# Nanobody variants at an aspartate-bearing loop of CutA

An aspartate sits in a loop of the divalent-cation tolerance protein CutA from Cyanophyceae, placing a negative charge between a tyrosine and a valine. This series compared nanobody (VHH) variants directed at that loop and its surroundings. All structures were predicted, and every binding outcome came from scoring those models rather than from measurement.

Target sequence: MATYGIVLVTVDTQESAQEIAQALVGDRLAACVNLYPIHSVYTWEGKVEQAAEWQLIIKTDLALFPKIETALGMLHPYDVPEILAIPIHQGSEPYMAWLAHNTQSSG

Starting nanobody: QVQLVESGGGLVQAGGSLRLSCAASGFAVSDYGMGWYRQAPGKQRELVAAIKSSGRTKYGDSVKGRFTISRGNAKNTVYLQMNSLSVEDTAVYYCAREDSPRSRPLEEEGYDYWGQGTQVTVSS

Predicted starting complex, target first:
């Protein structure tokens, strides 16, 4: 059974976000990646910190998550990047068929 | 209190080997990107080797194939094995810890904690 979902990743610059997105789509590890700027608020060493970042929403087959994680280990500049997978409960049938078609290896 | 203490430096003949150690306290070395940098007189500090929390490594071009970074998590220590040393490797070697998980461990600006340095001198 295929489980499609989204993978949430953040990174500090648009250039890095675009590089990651292009690599994942080009390798068919993602069907689509949305990119948008965000403002992050988080705790670090007991202090509340803020940063401008870029959010990636990666639409993919979650069976590919180990390969996505490996690719991010090579591409993502952070030491410990945020990488979170969420299964899609429901999607429109035509879109899910398109997603499935674009996240499989030929062969 | 984050502390980084380098040891293992000294005088060595060209072609020889040394192993540097960086004993860490105040944090677990497995949780952070760690690095070795060096600075020769009159030169800018340069990356020698870095290791991400994941265990992935990267090396400066001049040391590739000769140096190996590793860590011993049980001893909370980061190591630099230096083989086939040449006079050009003479420098003060510094151990460093990244500032946060959102640091870029290959960039000097992402390292806020530095050891005092240990001198490596390679004689011909």
């Amino acid at each position: 059974m295929a489980t499609y979902g989204i993978v949430l990743v953040t990174v500090d610059t648009q250039e890095s976000a675009q590089e990651i997105a292009q690599a994942l789509v080009g390798d068919r590890l993602a069907a689509c990646v949305n990119l948008y700027p965000i403002h992050s608020v988080y705790t670090w060493e007991g202090k509340v910190e803020q940063a401008a970042e870029w959010q990636l929403i990666i639409k993919t087959d979650l069976a590919l998550f180990p390969k996505i994680e490996t690719a991010l280990g090579m591409l993502h500049p952070y030491d410990v990047p945020e990488i979170l997978a969420i299964p899609i409960h429901q999607g429109s049938e035509p879109y899910m068929a398109w997603l499935a078609h674009n996240t499989q290896s030929s062969g | 209190q984050v502390q980084l203490v380098e040891s293992g430096g000294g005088l060595v003949q060209a072609g020889g080997s040394l192993r540097l150690s960086c004993a860490a306290s105040g944090f677990a070395v497995s949780d952070y990107g760690m690095g070795w940098y060096r600075q020769a007189p009159g030169k800018q500090r340069e990356l020698v080797a870095a290791i991400k929390s994941s265990g992935r490594t990267k090396y400066g071009d001049s040391v590739k194939g000769r140096f190996t970074i590793s860590r011993g998590n049980a001893k909370n220590t980061v190591y630099l094995q230096m083989n086939s040393l040449s006079v050009e490797d003479t420098a003060v070697y510094y151990c460093a810890r990244e500032d946060s998980p959102r640091s870029r461990p290959l960039e000097e600006e992402g390292y806020d904690y530095w050891g005092q340095g240990t001198q490596v001198t390679v004689s011909s």

Numbering runs sequentially along each chain and follows no antibody scheme. In the starting model, that aspartate, target D79, was touched by all three binding loops of the nanobody (CDR1, CDR2 and CDR3). Each round made replacements in the reference, the best design up to that point, and was compared with it.

## CDR2 at the helix, CDR3 along the loop

Round 1 made R56->I and K58->F in CDR2. Binder R56 had rested against G73 and M74 of a target helix, while K58 had no lasting contact. Predicted affinity rose, and the variant became the reference. I56 kept the contact with G73, F58 settled on M74, and binder K52 gained a hydrogen bond to the G73 backbone. Binder Y32 and D99 lost interactions with target W44, and binder R97 its salt bridge to target E45. A phenyl ring against methionine may have outweighed those losses, though neither replacement was tested alone.

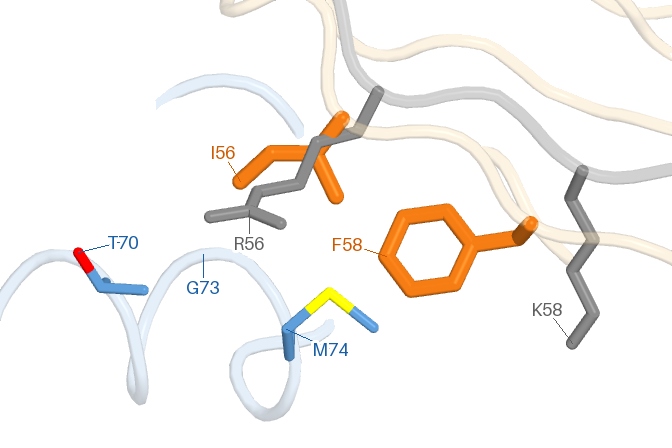
R56->I and K58->F near target T70, G73 and M74, with old side chains in gray, new ones in orange and target residues in blue. The close-ups each come from a single predicted structure, whose polar contacts are dashed; the text follows the consensus of the predictions, so the two can differ.

Round 2 tried R104->H in CDR3, where the arginine had formed a salt bridge with target D12, hydrogen-bonded to target S16 and leaned on target P77. The variant was predicted to bind far worse and was dropped. No reliable pose emerged. Histidine is shorter and mostly neutral, so the arginine's reach or charge may have mattered in this particular sequence background.

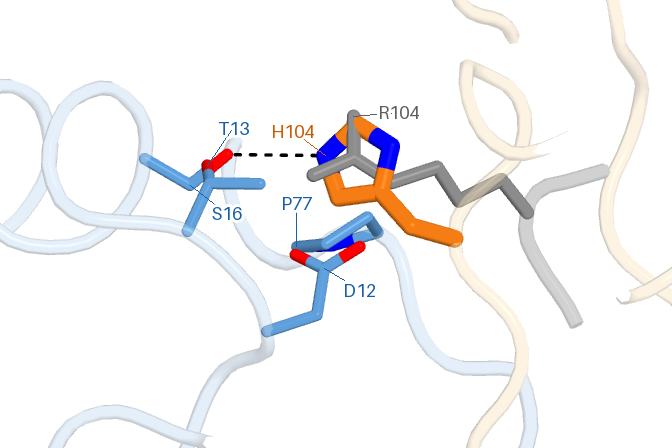
R104->H beside target D12, T13, S16 and P77.

Round 3 combined K52->I and R102->W. Binder K52 had hydrogen-bonded to the target backbone at G73, H76 and Y78 and touched D79. Binder R102 had lain against target Y42 and Y78 while pairing with E53. This variant came out far behind in the prediction and could not be placed with confidence. Isoleucine has no side-chain donor and tryptophan cannot form a salt bridge, so either loss could have been responsible.

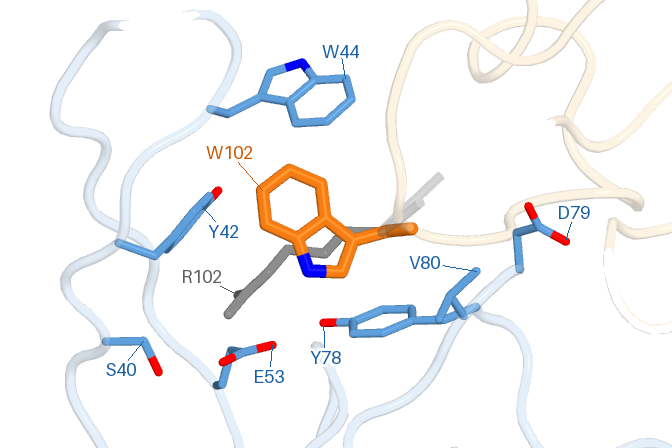
R102->W among target Y42, W44, E53 and Y78, with the variant laid onto the reference pose.

Round 4 made I56->S and P101->M. Binder I56 had touched target G73, and P101 had nestled against target W44 and V80, with main-chain hydrogen bonds to D79 and V80. The pair was inferior by the score and was not kept. M101 reproduced the proline's contacts, but S56 made no steady contact and binder F58 came off target M74. Binder R97 and D99 regained their bonds to target E45 and W44. Looser packing on the helix was a plausible cause, although a cost from losing proline's rigidity could not be excluded.

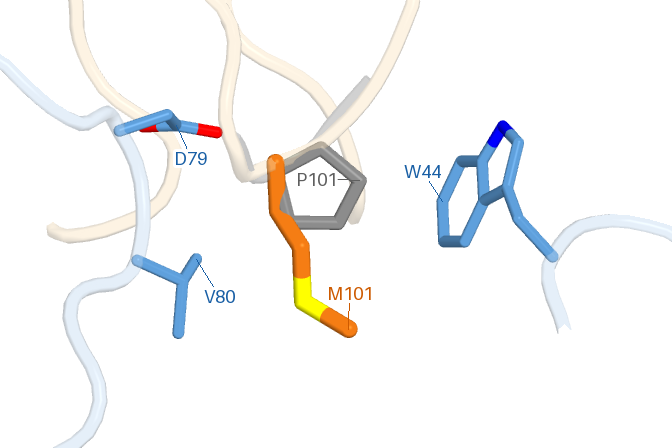
P101->M beside target W44, D79 and V80.

Round 5 paired S53->G with F58->Y. Binder S53 had hydrogen-bonded to target D79 through both backbone and side chain, and F58 had covered target M74. Predicted affinity fell sharply, leaving the reference unchanged. The model gave no trustworthy arrangement. Glycine may have made CDR2 too flexible, or the tyrosine hydroxyl may have fitted poorly beside the helix.

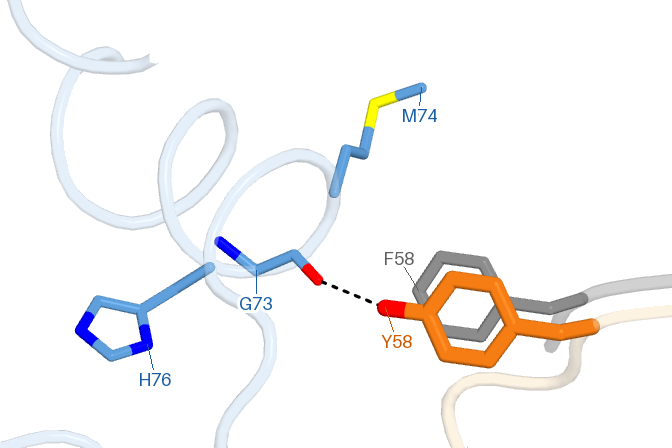
F58->Y near target G73, M74 and H76.

Round 6 introduced I56->L, P101->I and S103->T. Binder I56 had met target G73 and P101 had met W44 and V80, while the backbones of both P101 and S103 had bonded to that of the target loop. Together the replacements were predicted to weaken binding greatly, and the pose was uncertain. Isoleucine and threonine both branch close to the main chain, which could have disturbed the CDR3 shape needed for backbone pairing.

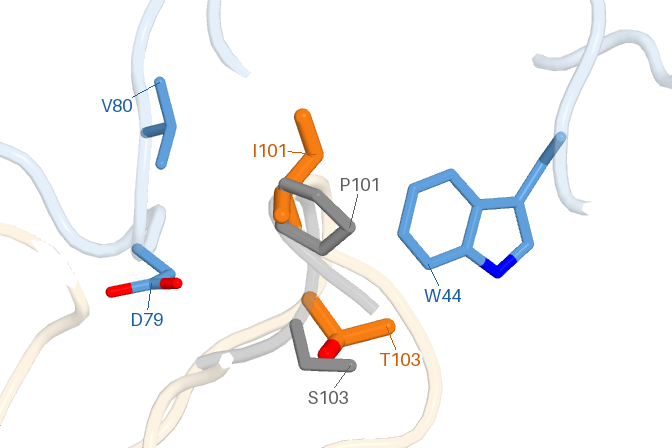
P101->I and S103->T with target W44, D79 and V80.

## Around target W44 and D79

Round 7 tested D99->P in CDR3, where the aspartate had only grazed target W44. The variant came out behind in the prediction and was set aside. P99 made glancing contact with target W44 and E45, which did little to explain the result. Proline's restriction of the backbone was one possibility.

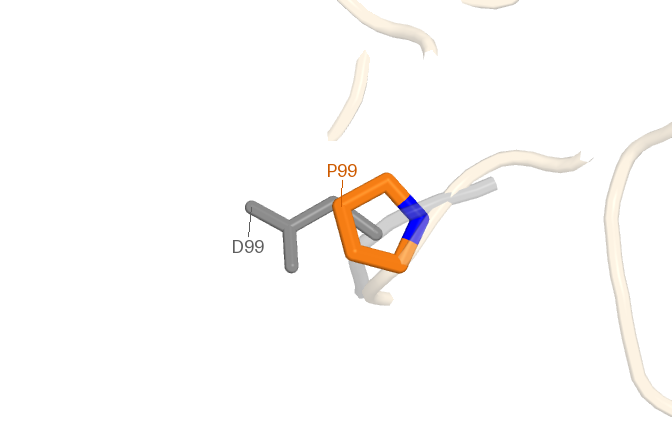
D99->P, with no target residue close enough to be drawn.

Round 8 made S53->G and S100->T. Binder S53 had hydrogen-bonded to target D79, and S100 had sat against target W44. By the score the variant was far inferior, and it had no dependable pose. Both designs containing G53 thus fared badly, which suggested that glycine suited this position poorly, but each carried a second replacement.

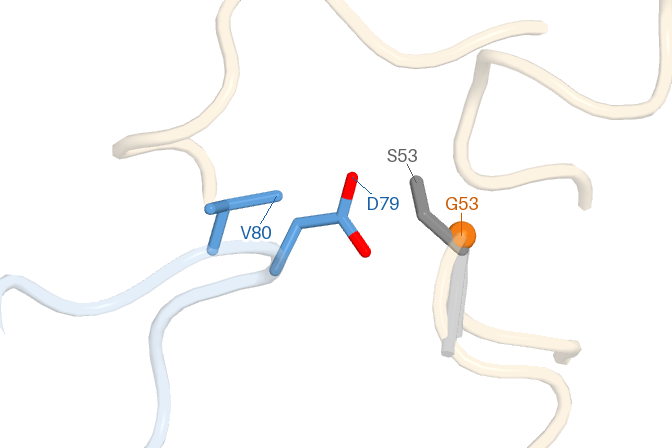
S53->G beside target D79 and V80.

Round 9 reversed a charge with E98->R. The binder's glutamate had pressed against target D79, bringing like charges together. The variant was predicted to bind worse, so E98 stayed. R98 formed no salt bridge or other steady contact with the target. Binder P105 also lost its packing on D79, although binder D99 regained a backbone bond to target W44. The long side chain probably could not be positioned to use its complementary charge.

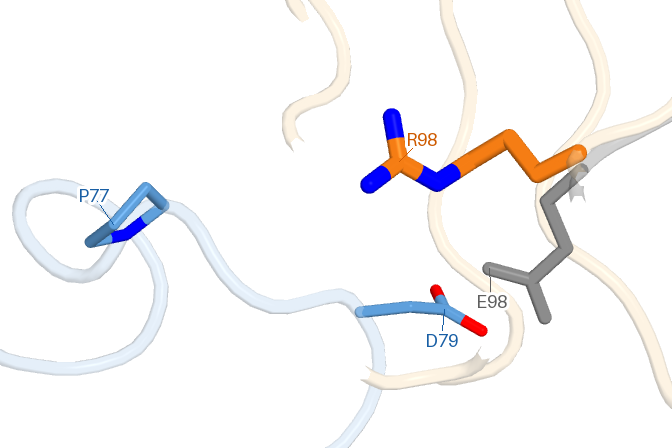
E98->R near target P77 and D79.

## The base of CDR3 and the centre of the site

Round 10 made D112->A near the end of CDR3, at a residue with no persistent target contact. The replacement was predicted to strengthen binding and was carried forward. A112 did not engage the target either, so contacts offered no explanation. Removing a negative charge from a binder facing an acidic site might have helped, as might a change in loop conformation.

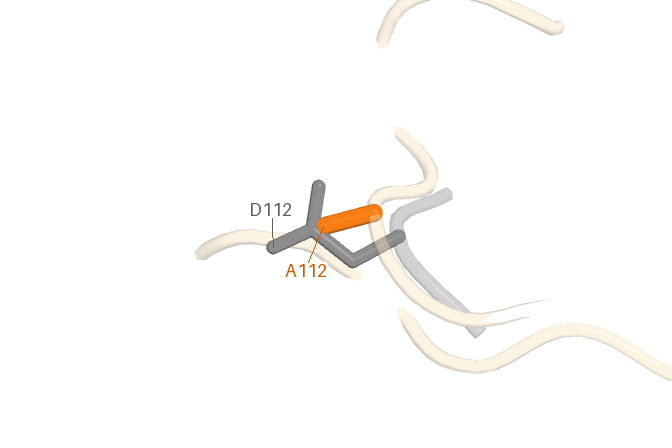
D112->A, with no target residue near enough to appear.

Round 11 brought together S53->R, F58->L and E98->T. Binder S53 had hydrogen-bonded to target D79, E98 had crowded the same carboxylate, and F58 had rested on target M74. The variant was superior by the score and became the reference. R53 kept the backbone bond to D79 and reached target V80, while T98 hydrogen-bonded to D79. L58 only brushed M74, and binder K52 stopped packing on D79. Trading a repelling charge for a hydroxyl, with an arginine added nearby, probably suited the aspartate, but the credit belonged to the set.

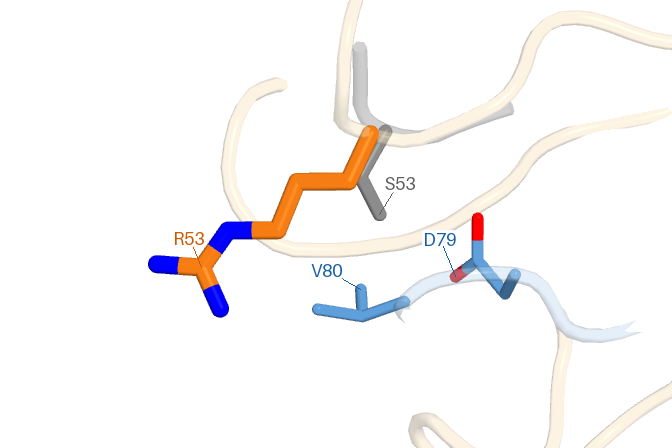
S53->R beside target D79 and V80.

## CDR3 between target D12 and W44

Round 12 made L58->F and R104->H. Binder L58 had scarcely reached target M74, and R104 had engaged target D12, S16 and P77. The pair came out ahead in the prediction, and both were retained. F58 again lay on M74, and binder K52 again packed on target D79. H104 hydrogen-bonded to D12 and rested against target P77 and Y78.

The histidine that had fared so poorly in round 2 was therefore acceptable here, in a design that differed from that variant only by R53, T98 and A112. Those residues may have steadied the interface enough to make the salt bridge dispensable. The gain itself could have come from F58.

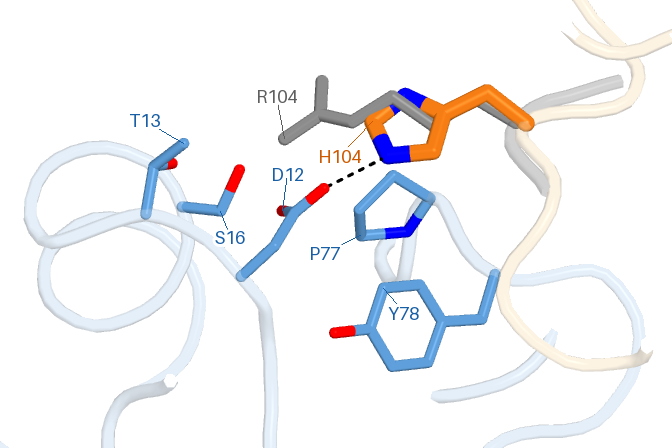
R104->H among target D12, S16, P77 and Y78.

Round 13 tried P101->M and S103->I. Both binder residues had paired with the backbone of target D79, and the proline had also fitted against target W44 and V80. Predicted affinity fell steeply, and no convincing pose was found. Since M101 had preserved its contacts in round 4, suspicion fell on the branched I103 or on the combination.

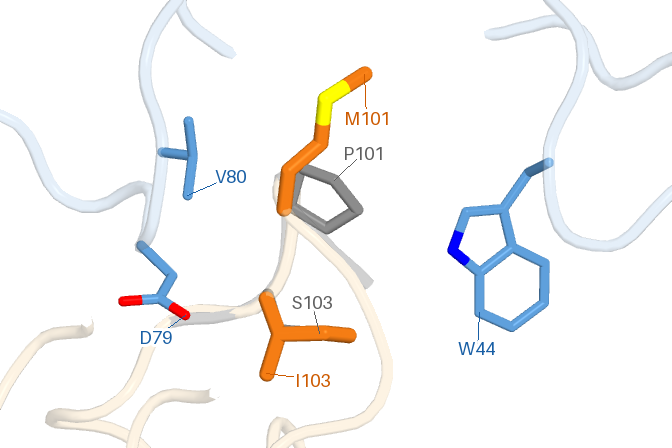
P101->M and S103->I near target W44, D79 and V80.

Round 14 combined D99->G with H104->R. Binder D99 had made marginal contact with target W44, while H104 had touched target D12, P77 and Y78. The prediction was essentially level, and the reference was kept. G99 made a backbone hydrogen bond to W44. R104 recovered the salt bridge to D12 and the bond to target S16, and packed on P77 but not Y78. Arginine and histidine seemed to offer comparable contacts in this background, although G99 could have masked a difference.

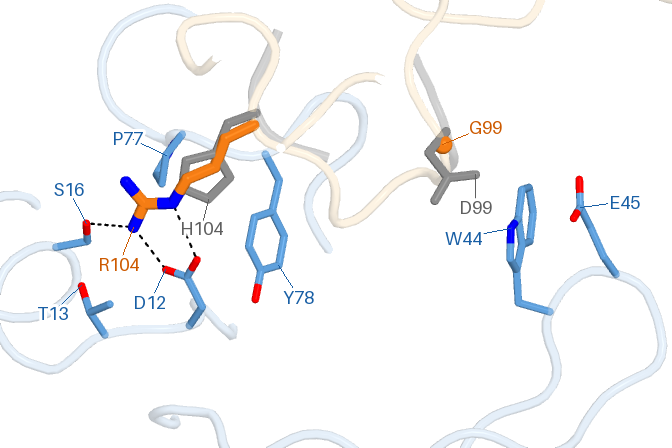
H104->R and D99->G with target D12, S16, W44, P77 and Y78.

## Across the three binding loops

Round 15 introduced I56->H, H104->F and Y113->H. Binder I56 had lain on target G73, H104 had bonded to target D12 beside P77 and Y78, and Y113 had no regular partner on the target. The variant was predicted to bind much worse, and its placement was unreliable. Phenylalanine's inability to donate a hydrogen bond to D12 was one possible cause, and a polar ring against the helix was another.

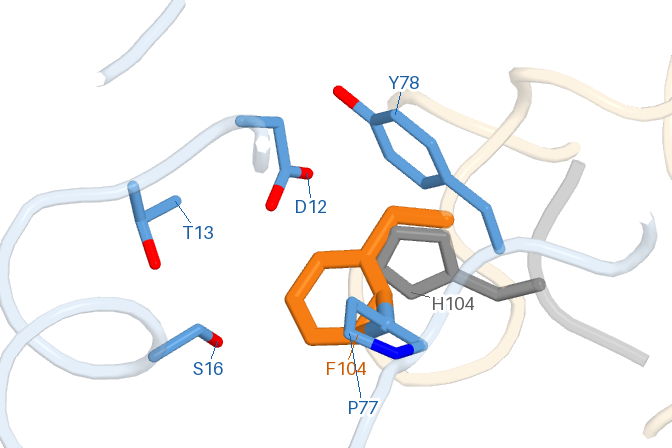
H104->F near target D12, S16, P77 and Y78.

Round 16 made K52->Y, I56->L and R102->H. Binder K52 had bonded to the target backbone at G73, H76 and Y78, and I56 had touched G73. Binder R102 had spanned target Y42, Y78 and E53. The set proved far inferior by the score, with no credible pose. As in round 3, both long cationic side chains were removed together, so their apparent importance could not be separated.

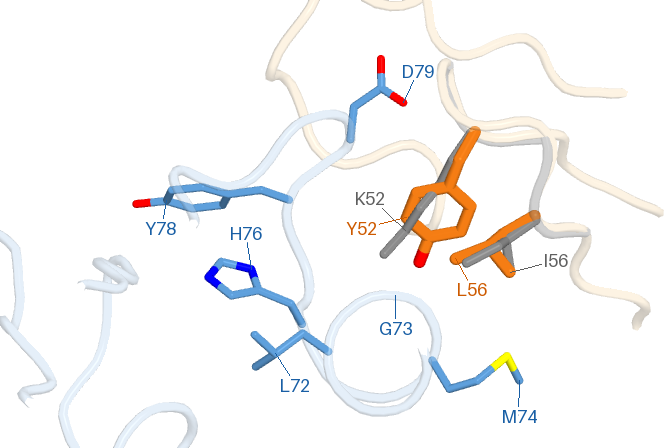
K52->Y and I56->L near target G73, M74, H76, Y78 and D79, with the variant superimposed on the reference pose.

Round 17 paired G33->D in CDR1 with S100->I in CDR3. The backbone of binder G33 had hydrogen-bonded to target D79, and S100 had abutted target W44. These replacements were predicted to weaken binding severely, and the model settled on no clear pose. A new carboxylate beside D79 could have been repelled, and isoleucine may have been too bulky beside W44.

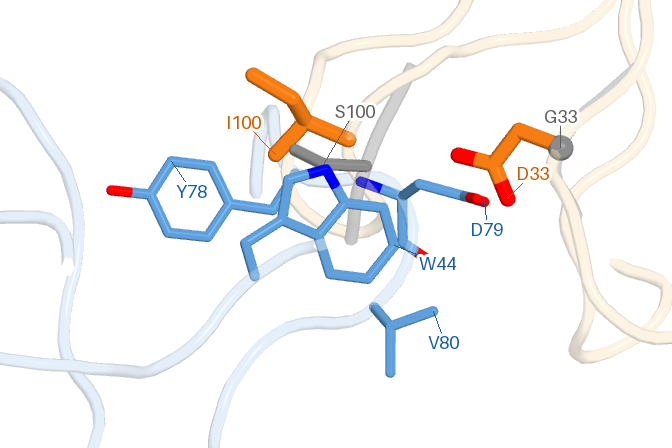
S100->I and G33->D near target W44, Y78, D79 and V80, with the variant laid onto the reference pose.

Round 18 tested R53->H, S103->F and H104->Y. Binder R53 had contacted target D79 and V80, S103 had paired with the D79 backbone, and H104 had met target D12, P77 and Y78. The variant finished far behind in the prediction and lacked a reliable pose. Adjacent large aromatic rings may have crowded CDR3 against the target loop, though the loss of R53 could also have contributed.

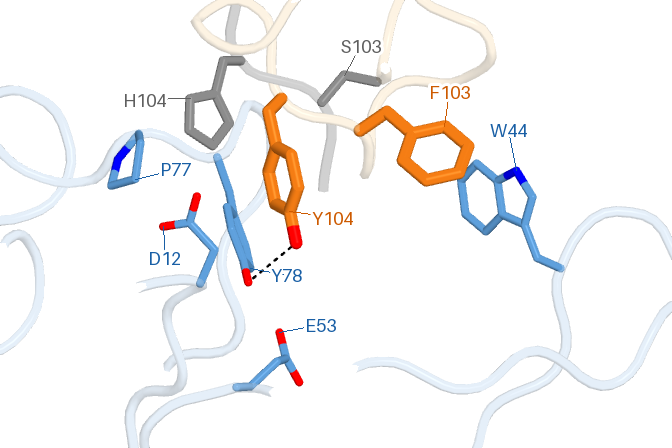
H104->Y and S103->F among target D12, W44, E53, P77 and Y78.

## The whole interface

The best design overall was the reference established in round 12. It carried S53->R, R56->I, K58->F, E98->T, R104->H and D112->A, had a confidently modelled interface, and was predicted to bind far better than the start.

Final nanobody: QVQLVESGGGLVQAGGSLRLSCAASGFAVSDYGMGWYRQAPGKQRELVAAIKRSGITFYGDSVKGRFTISRGNAKNTVYLQMNSLSVEDTAVYYCARTDSPRSHPLEEEGYAYWGQGTQVTVSS

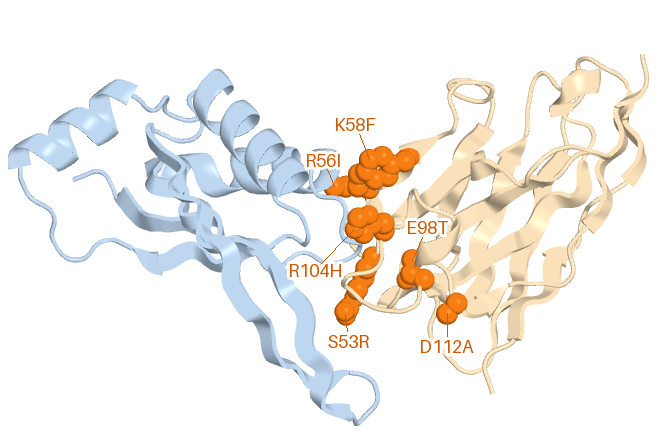
The final complex, with the target in pale blue, the binder in pale orange and side chains that differ from the start as orange spheres.

The predictions favored a binder built around target D79 and its loop. Binder G33, R53, P101 and S103 held that loop through their backbones, while the K52 side chain donated hydrogen bonds to the target main chain. Glycine at 33, lysine at 52, proline at 101 and small serines at 100 and 103 were the preferred choices, with S100 and P101 lying against target W44. Arginine at 102 suited the patch formed by target Y42, Y78 and E53. Evidence for these positions came from combined replacements, so each preference remained an inference.

At the helix, the models favored hydrophobic side chains, with binder I56 on target G73 and F58 on M74. Near the aspartate they favored arginine at binder position 53 together with a small neutral threonine at 98, and away from the contacts alanine was preferred to aspartate at 112. Position 104 did best with a hydrogen-bond donor for target D12: arginine served in both backgrounds, and histidine only alongside R53, T98 and A112.

The predictions argued against proline at binder position 99 and arginine at 98, each tested alone. Less directly, they disfavored glycine at 53, an acid at 33, bulky or branched side chains at 100 and 103, phenylalanine or tyrosine at 104, and giving up K52 and R102 together.